# Fitting a minibinder to the histidine kinase domain of a bacteriophytochrome

An exposed strand edge next to a partly hydrophobic sheet poses a mixed chemical problem. A binder has to satisfy backbone hydrogen bonds, cover nonpolar side chains and accommodate the charges around them. Here that surface belongs to the histidine kinase domain of the Pseudomonas aeruginosa bacteriophytochrome. Every structure and binding effect described below is computed, not measured.

Target sequence: VLGHDLRNPLQSISMAAALLSSSDTRTTELRQHISASSSRMERLVSQILDMSRLQSGIGLTVNPVDTDVSQLVRQIVCETDVAYPGLVIEIAIDPQVRAVVDPDRYAQVAANLLSNARHHGLPGRPVLVTLTRQGDEVCLSVLNETSGLSEAQLANLFEPFKRESADNQRNRNGLGIGLYISQAIAQAHQGRIDVDCRDDVITFCLRLPVRQ

Starting binder: MIFELSMDPEVSDDDDSNSDFLDALRKIFKAFRELADSSGVKVGKEYEFTEEVNGKTFIFRIRVLKEN

A model of the two together, with the target as the first chain:
Amino acid sequence: VLGHDLRNPLQSISMAAALLSSSDTRTTELRQHISASSSRMERLVSQILDMSRLQSGIGLTVNPVDTDVSQLVRQIVCETDVAYPGLVIEIAIDPQVRAVVDPDRYAQVAANLLSNARHHGLPGRPVLVTLTRQGDEVCLSVLNETSGLSEAQLANLFEPFKRESADNQRNRNGLGIGLYISQAIAQAHQGRIDVDCRDDVITFCLRLPVRQ
Amino acid sequence: MIFELSMDPEVSDDDDSNSDFLDALRKIFKAFRELADSSGVKVGKEYEFTEEVNGKTFIFRIRVLKEN
């Protein structure tokens, strides 16, 4: 019984915070703090479990289903806009992209790429999100302006727990494994994540086959 | 804040390499940023950018759409 996943207790804490009914300002602030902390812990637990599966050689399991990827990406963009009110996001999303993908895992990668653009991009500069179908692949690209990355930094982007020399306050809120897990999700779909950093623009492109 | 773009890429040859398209996209993004920084962009106006990558010609027609 006590060998169960930590996820259930965290969900219980989040539910309890949502049931706090007092309308005074202090109770509302505490509810919001508890809810945010619980969500952060759920994310960390999930990352630890995914990392454990990858380190043991089991790999990540994906459950691909026919998915409206265009709608899914629009949803993730809207959620990102809410999460980062100062971020300017430009989108160019082909409105009719469908693919056989795991929608939860696809959303996880999309959110991670947008979060990376927010935290590593130049402040105040727009992020471009594109979604296209190119032959038998669906391509989700996230572009942002950057002050540049060294060859060593580029080579280590997908290494877990590496925060090569650019470690600053904006990098303190995560485990540094998001791109590693994102790459594993892409590989589980027989796809990949490409990265390019030229002319002070970094581009991440998630390329998945339309069909599994 | 979300701005939607109408972006209609056109390739002069059959597209059999996604890396060429992404290279063109990076260049177009940079050119669009330079235009926006120097002259500004107007909602509803169409802007055309042409890039050549490995012998392929990519034409991007970009219009800033207003999204609420």

The binder has 68 residues, so any higher number belongs to the target. Its first strand pairs with target L87, I89 and I91, while its helix lies across the sheet near L128 and L143. Each candidate is made from, and compared with, the best design so far, called the parent.

## 1. I2L, E4M, N18E, R33L

Predicted affinity decreases sharply with I2L, E4M, N18E and R33L. In the parent, I2 nestles against target V77, C78 and I91, N18 hydrogen-bonds to E137, and E4 and R33 form salt bridges with R74 and E90, respectively. Methionine and leucine cannot replace those bridges, but the new pose is too uncertain to interpret.

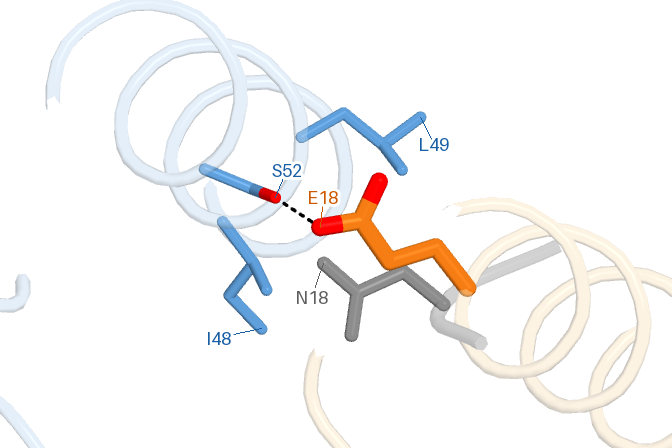
N18E near target I48, L49 and S52, with the parent overlaid on the new pose (old side chain gray, new orange, target blue). Dashes in these pictures mark polar contacts in a single prediction; the text follows the consensus of the predictions, so the two can differ.

## 2. L5H, D23Q

L5H and D23Q make the modelled interaction much weaker. Histidine puts a polar ring where L5 rested on target E90, and glutamine removes the charge that paired with R198. Either could matter, and no reliable pose emerges.

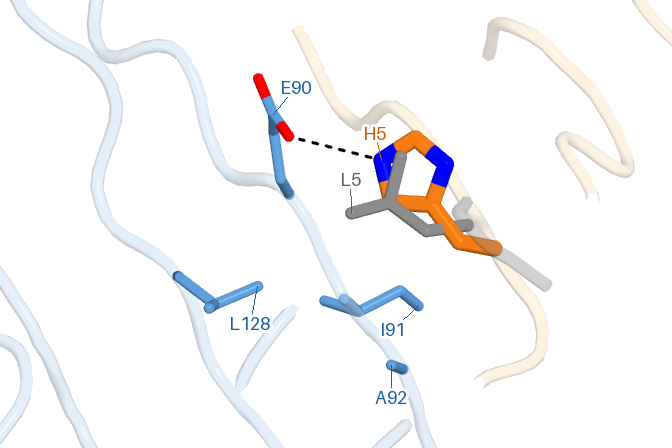
L5H with target E90, I91, A92 and L128.

## 3. M1G, F3R, F21Y, L22M

Computed binding goes up with M1G, F3R, F21Y and L22M. G1 and R3 preserve the backbone pairing, while R3 trades phenylalanine's contact with target V88 for a salt bridge to E90. M22 reaches beyond C205 to D194 and T203, and Y21 keeps Q134 but leaves T132. Charge pairing and wider packing may both contribute. All four changes carry forward.

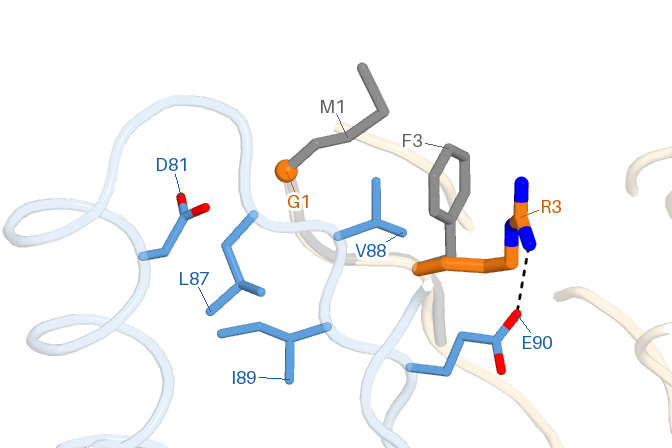
M1G and F3R with target D81 and L87 through E90.

## 4. I2M, N18Y, F32H

With I2M, N18Y and F32H, predicted affinity decreases steeply. M2 loses isoleucine's contacts with target C78 and I91, and H32 only grazes E90, which phenylalanine lay against. Y18 exchanges hydrogen bonds to D194 and R207 for one to S141 and packing around C139 and C205. Its own effect cannot be separated out.

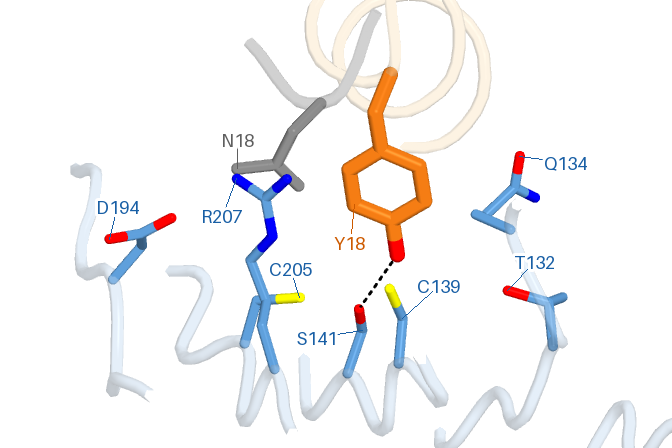
N18Y with target Q134, C139, S141, D194, C205 and R207.

## 5. I2R, R3T, M7F, M22H

The modelled interaction gets far weaker after I2R, R3T, M7F and M22H. R2 pairs with target D81 but loses I91, and its charge may suit this largely nonpolar spot poorly. T3 gives up the E90 bridge and H22 loses T203, although F7 extends to T130 and T132.

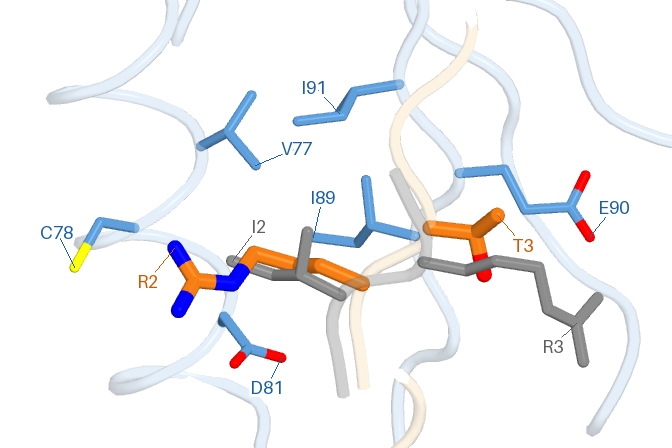
I2R and R3T with target V77, C78, D81, E90 and I91.

## 6. G1Y, E4I, D23Q, F29Y

G1Y, E4I, D23Q and F29Y send computed binding down. The salt bridges from positions 4 and 23 to target R74 and R198 disappear, and the binder shifts, taking Y1 out of the strand pairing and I2 away from V77 and C78. Y29 keeps phenylalanine's contacts and adds hydrogen bonds to the P126 and E145 backbone, so the displaced strand seems the likelier problem.

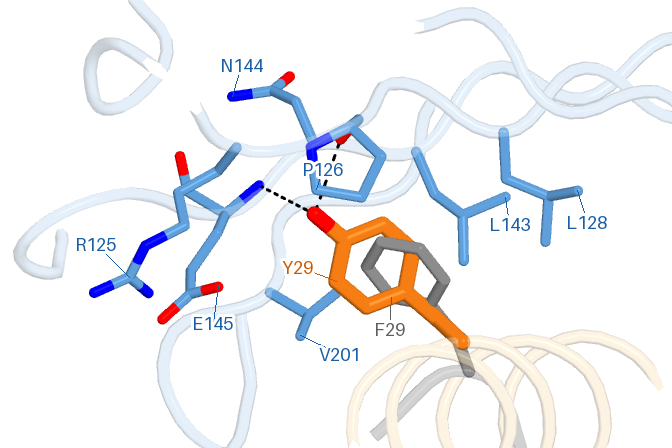
F29Y with target P126, L128, L143, N144, E145 and V201.

## 7. R3N, L5K

Predicted affinity stays about level with R3N and L5K. Neither new residue keeps a steady contact, and the binder moves, losing its strand pairing while M7 reaches target G135 and D136. The contacts do not explain why this costs so little. The parent is retained.

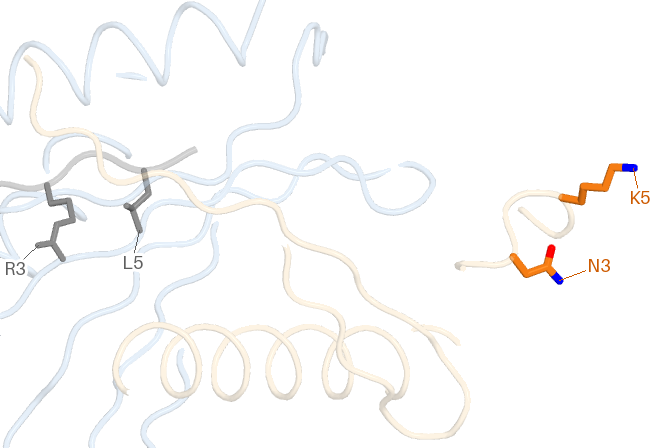
R3N and L5K, with the parent overlaid on the new pose and no target residue near enough to draw.

## 8. D16Y, A36K

D16Y and A36K make the modelled interaction slightly stronger. Lysine reaches target E90, which alanine could not, while binder R33 leaves E90 and pairs with E145. This redistribution of charge may account for the small gain, since loop position 16 has no lasting contact before or after. Both changes join the parent.

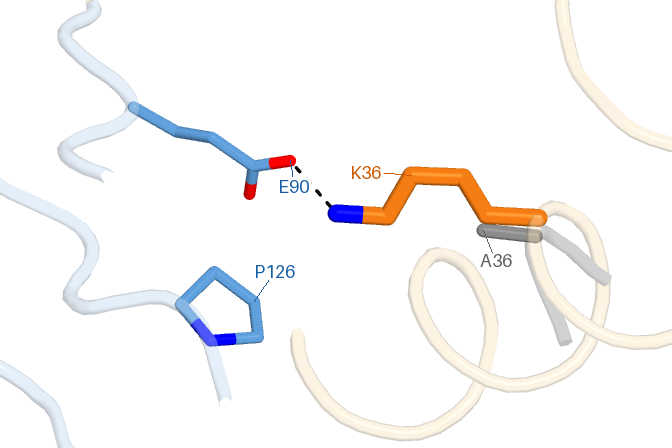
A36K with target E90 and P126.

## 9. Y21N, L25V, R33H

Computed binding goes down a little with Y21N, L25V and R33H. The shorter V25 holds target L143 but no longer reaches T130. H33 replaces the E145 salt bridge with a hydrogen bond to E90, and position 21 stays peripheral.

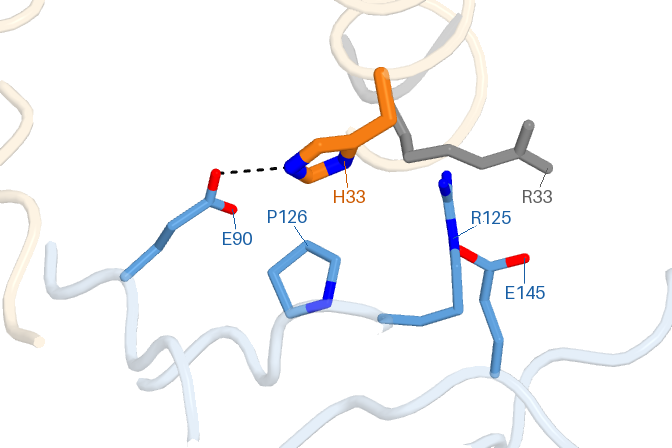
R33H with target E90, R125, P126 and E145.

## 10. Y21L, R26W, F32Y

Y21L, R26W and F32Y bring a large decrease in predicted affinity. The parent's R26 lies along target R198 and V201 and pairs with D199, an ionic role that tryptophan cannot fill. The binder cannot be placed reliably, however, so the changes near Q134 and E90 remain suspects too.

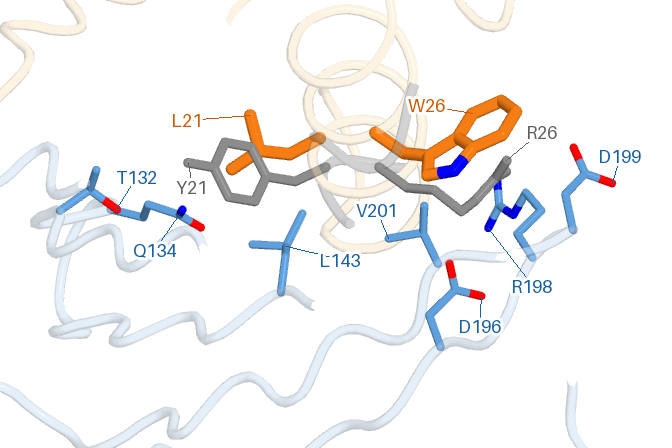
R26W and Y21L with target T132, Q134, R198, D199 and V201.

## 11. I2K, L5M, Y16Q, F32Y

After I2K, L5M, Y16Q and F32Y, the modelled interaction gets weaker. The binder repositions, with K2 and M5 disengaged and G1 unpaired, perhaps because lysine fits poorly beside target V77 and I91. Y32 adds a hydrogen bond to E90, while position 16 still has no partner.

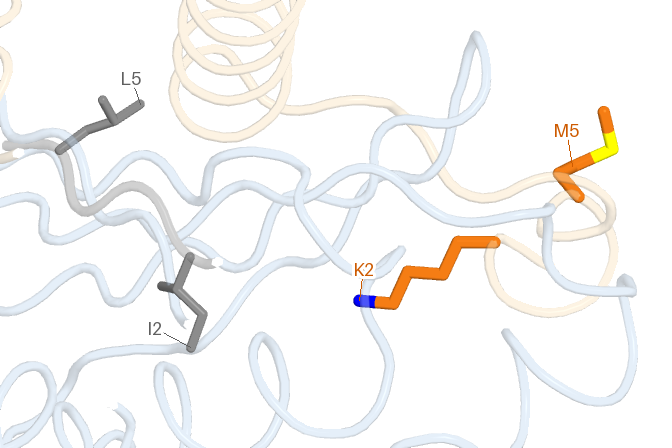
I2K and L5M, with the parent overlaid on the new pose and the target too distant to draw.

## 12. R3M, E4F, F32D

Computed binding goes down heavily with R3M, E4F and F32D. M3 keeps its backbone bonds, but the strand's salt bridges to target E90 and R74 are gone. D32 also places a negative charge next to E90, so poorer electrostatics is a plausible explanation.

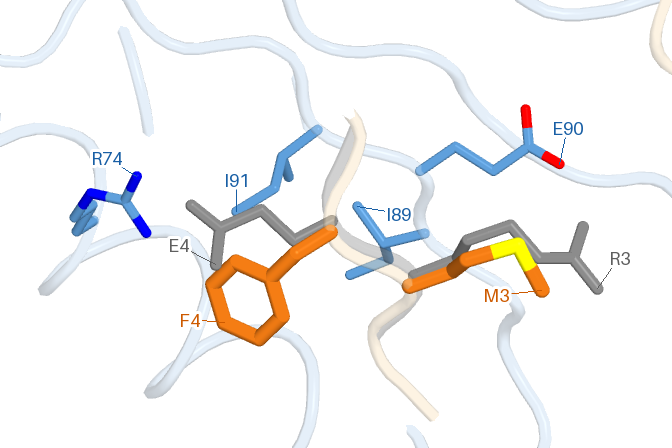
R3M and E4F with target R74, I89, E90 and I91.

## 13. E4Q, M22I, R33W

E4Q, M22I and R33W leave predicted affinity essentially unchanged. Q4 loses the bridge to target R74, I22 retains only T203, and W33 hydrogen-bonds to E90. Binder K30 takes over the pairing with E145, which may compensate. The R74 bridge appears dispensable here, and the parent stays.

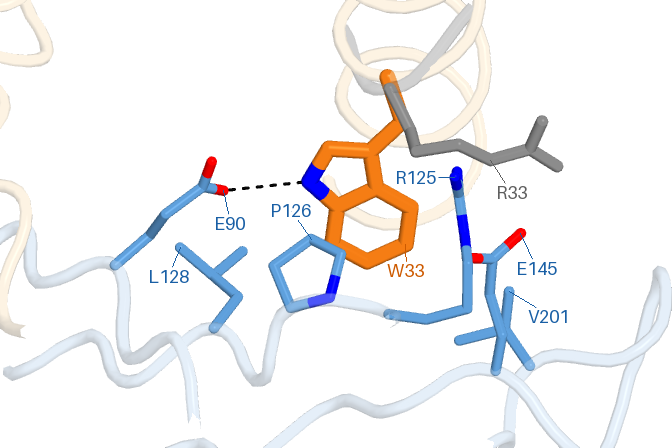
R33W with target E90, R125, P126 and E145.

## 14. M7I, N18F, K30L

Predicted affinity increases with M7I, N18F and K30L. F18 gives up asparagine's hydrogen bonds and lays its ring against target Q134, C139, C205 and R207. L30 loses a hydrogen bond to the D199 backbone but touches E145 as well as V201, and I7 keeps A92 while releasing L128. Added nonpolar burial may explain the gain, though no single change can claim it. All three carry forward.

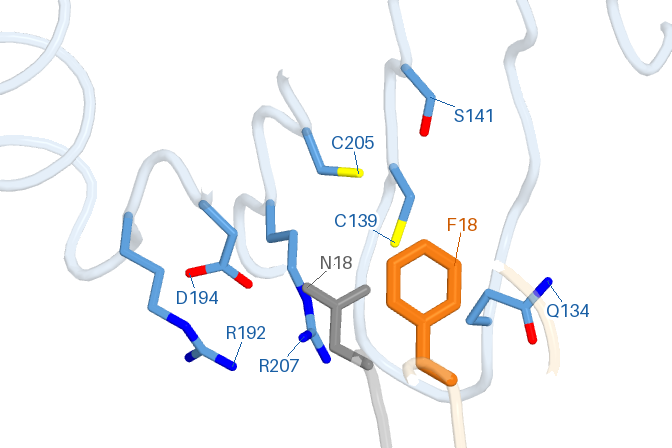
N18F with target Q134, C139, D194, C205 and R207.

## 15. F29L, K36N

F29L and K36N weaken the modelled interaction. Leucine still meets target L128 and L143 but misses P126, N144, E145 and V201, which the broader ring covered. N36 loses the E90 bridge, and binder R33 picks it up.

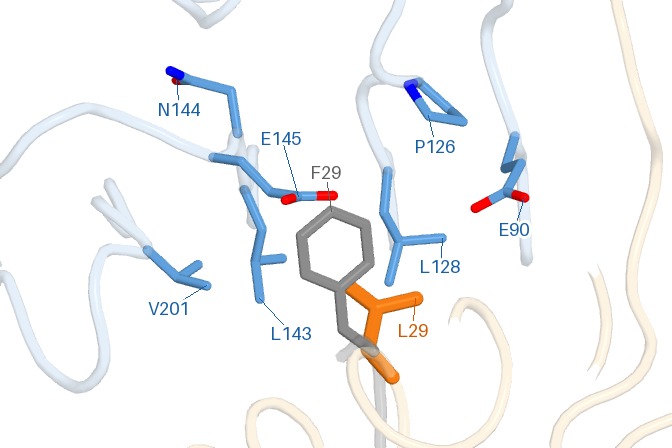
F29L with target P126, L128, L143, N144, E145 and V201.

## 16. Y21N, K36V

Computed binding holds steady with Y21N and K36V, and neither is kept. N21 hydrogen-bonds to target Q134, while V36 does not reach E90. Since losing that bridge is tolerated here, F29L looks the likelier cause of the previous candidate's decline.

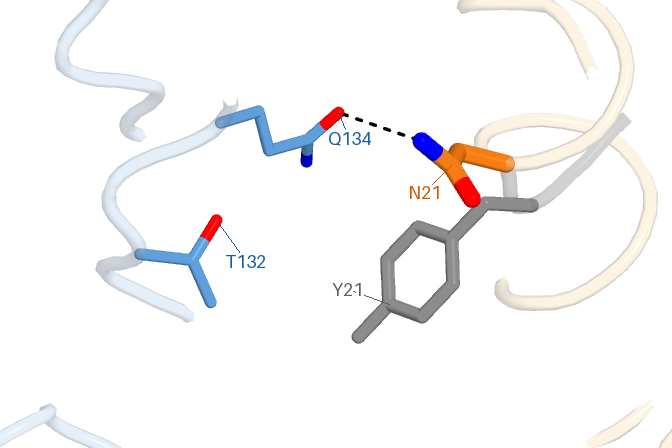
Y21N with target T132 and Q134.

## 17. G1V, R3P, E4F, L5M

The modelled interaction gets much weaker with G1V, R3P, E4F and L5M. The strand slips out of register: F4 now pairs with target I89 and I7 with I91, M5 keeps only E90, and V1 takes I2's place beside C78 and D81. Proline lacks the backbone NH used in strand pairing, making it a plausible trigger.

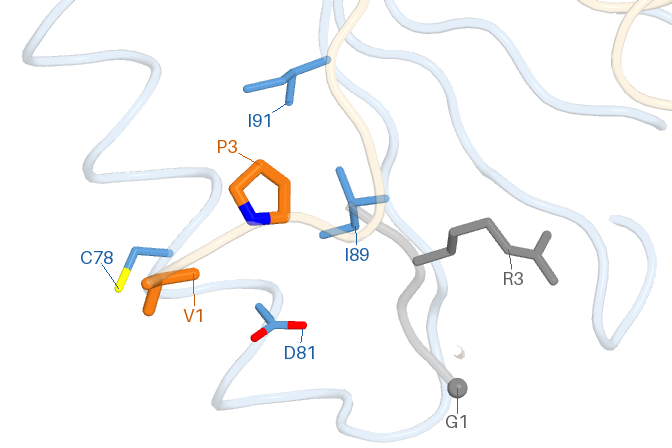
G1V and R3P with target C78, D81, I89 and I91, the parent overlaid on the new pose.

## 18. R3Y, D23E, R33W

With R3Y, D23E and R33W, predicted affinity decreases. Y3 maintains the backbone pairing and covers target V88 but cannot form a salt bridge with E90. W33 likewise loses the bridge to E145, while E23 gains one to R198. R33W was tolerated in candidate 13, which points tentatively to tyrosine at position 3 or to the combination.

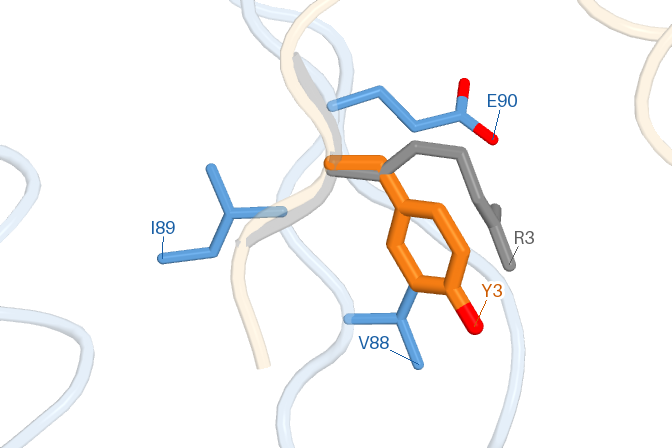
R3Y with target V88, I89 and E90.

## 19. G1S, F18S, D23E, R33N

G1S, F18S, D23E and R33N hardly move computed binding, so the parent stands. S1 preserves the backbone bonds, E23 pairs with target R198, and N33 hydrogen-bonds to E145. S18 loses most of the ring's packing. New salt bridges, including binder D37 to target R125, may offset that loss, or F18 may matter less than its contacts suggest.

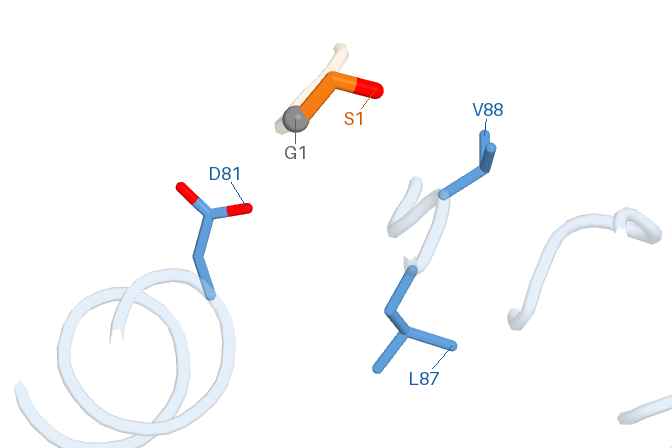
G1S with target D81, L87 and V88.

## The final design and its lessons

Candidate 14 is the best overall, with far higher predicted affinity than the start and a confidently modelled interface. It carries M1G, F3R, M7I, D16Y, N18F, F21Y, L22M, K30L and A36K.

Final binder: GIRELSIDPEVSDDDYSFSDYMDALRKIFLAFRELKDSSGVKVGKEYEFTEEVNGKTFIFRIRVLKEN

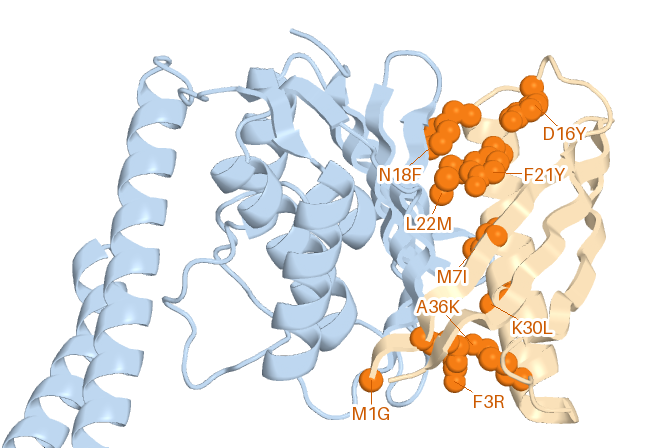
The final complex, with the target pale blue, the binder pale orange and side chains that differ from the start as orange spheres.

Because the changes come in groups, preferences at single positions are inferences. The predictions favor a binder strand whose positions 1, 3 and 5 pair with target L87, I89 and I91. Isoleucine suits position 2, against V77, C78 and I91, and every candidate replacing it fares worse. Position 1 accepts a small residue, while arginine at 3 and leucine at 5 sit well beside target E90.

On the binder helix, the predictions favor phenylalanine at 29 over target L128 and L143, phenylalanine at 32 beside E90, and nonpolar side chains at 22, 25 and 30. Phenylalanine at 18 covers C139 and C205 but appears replaceable. Arginine at 26 complements D199, and positions 21, 33 and 36 allow more variety.

The changes to avoid, on this computed evidence, are proline in the pairing strand, a positive charge at position 2, a smaller side chain at 29, an acid facing target E90, and the removal of several salt bridges at once.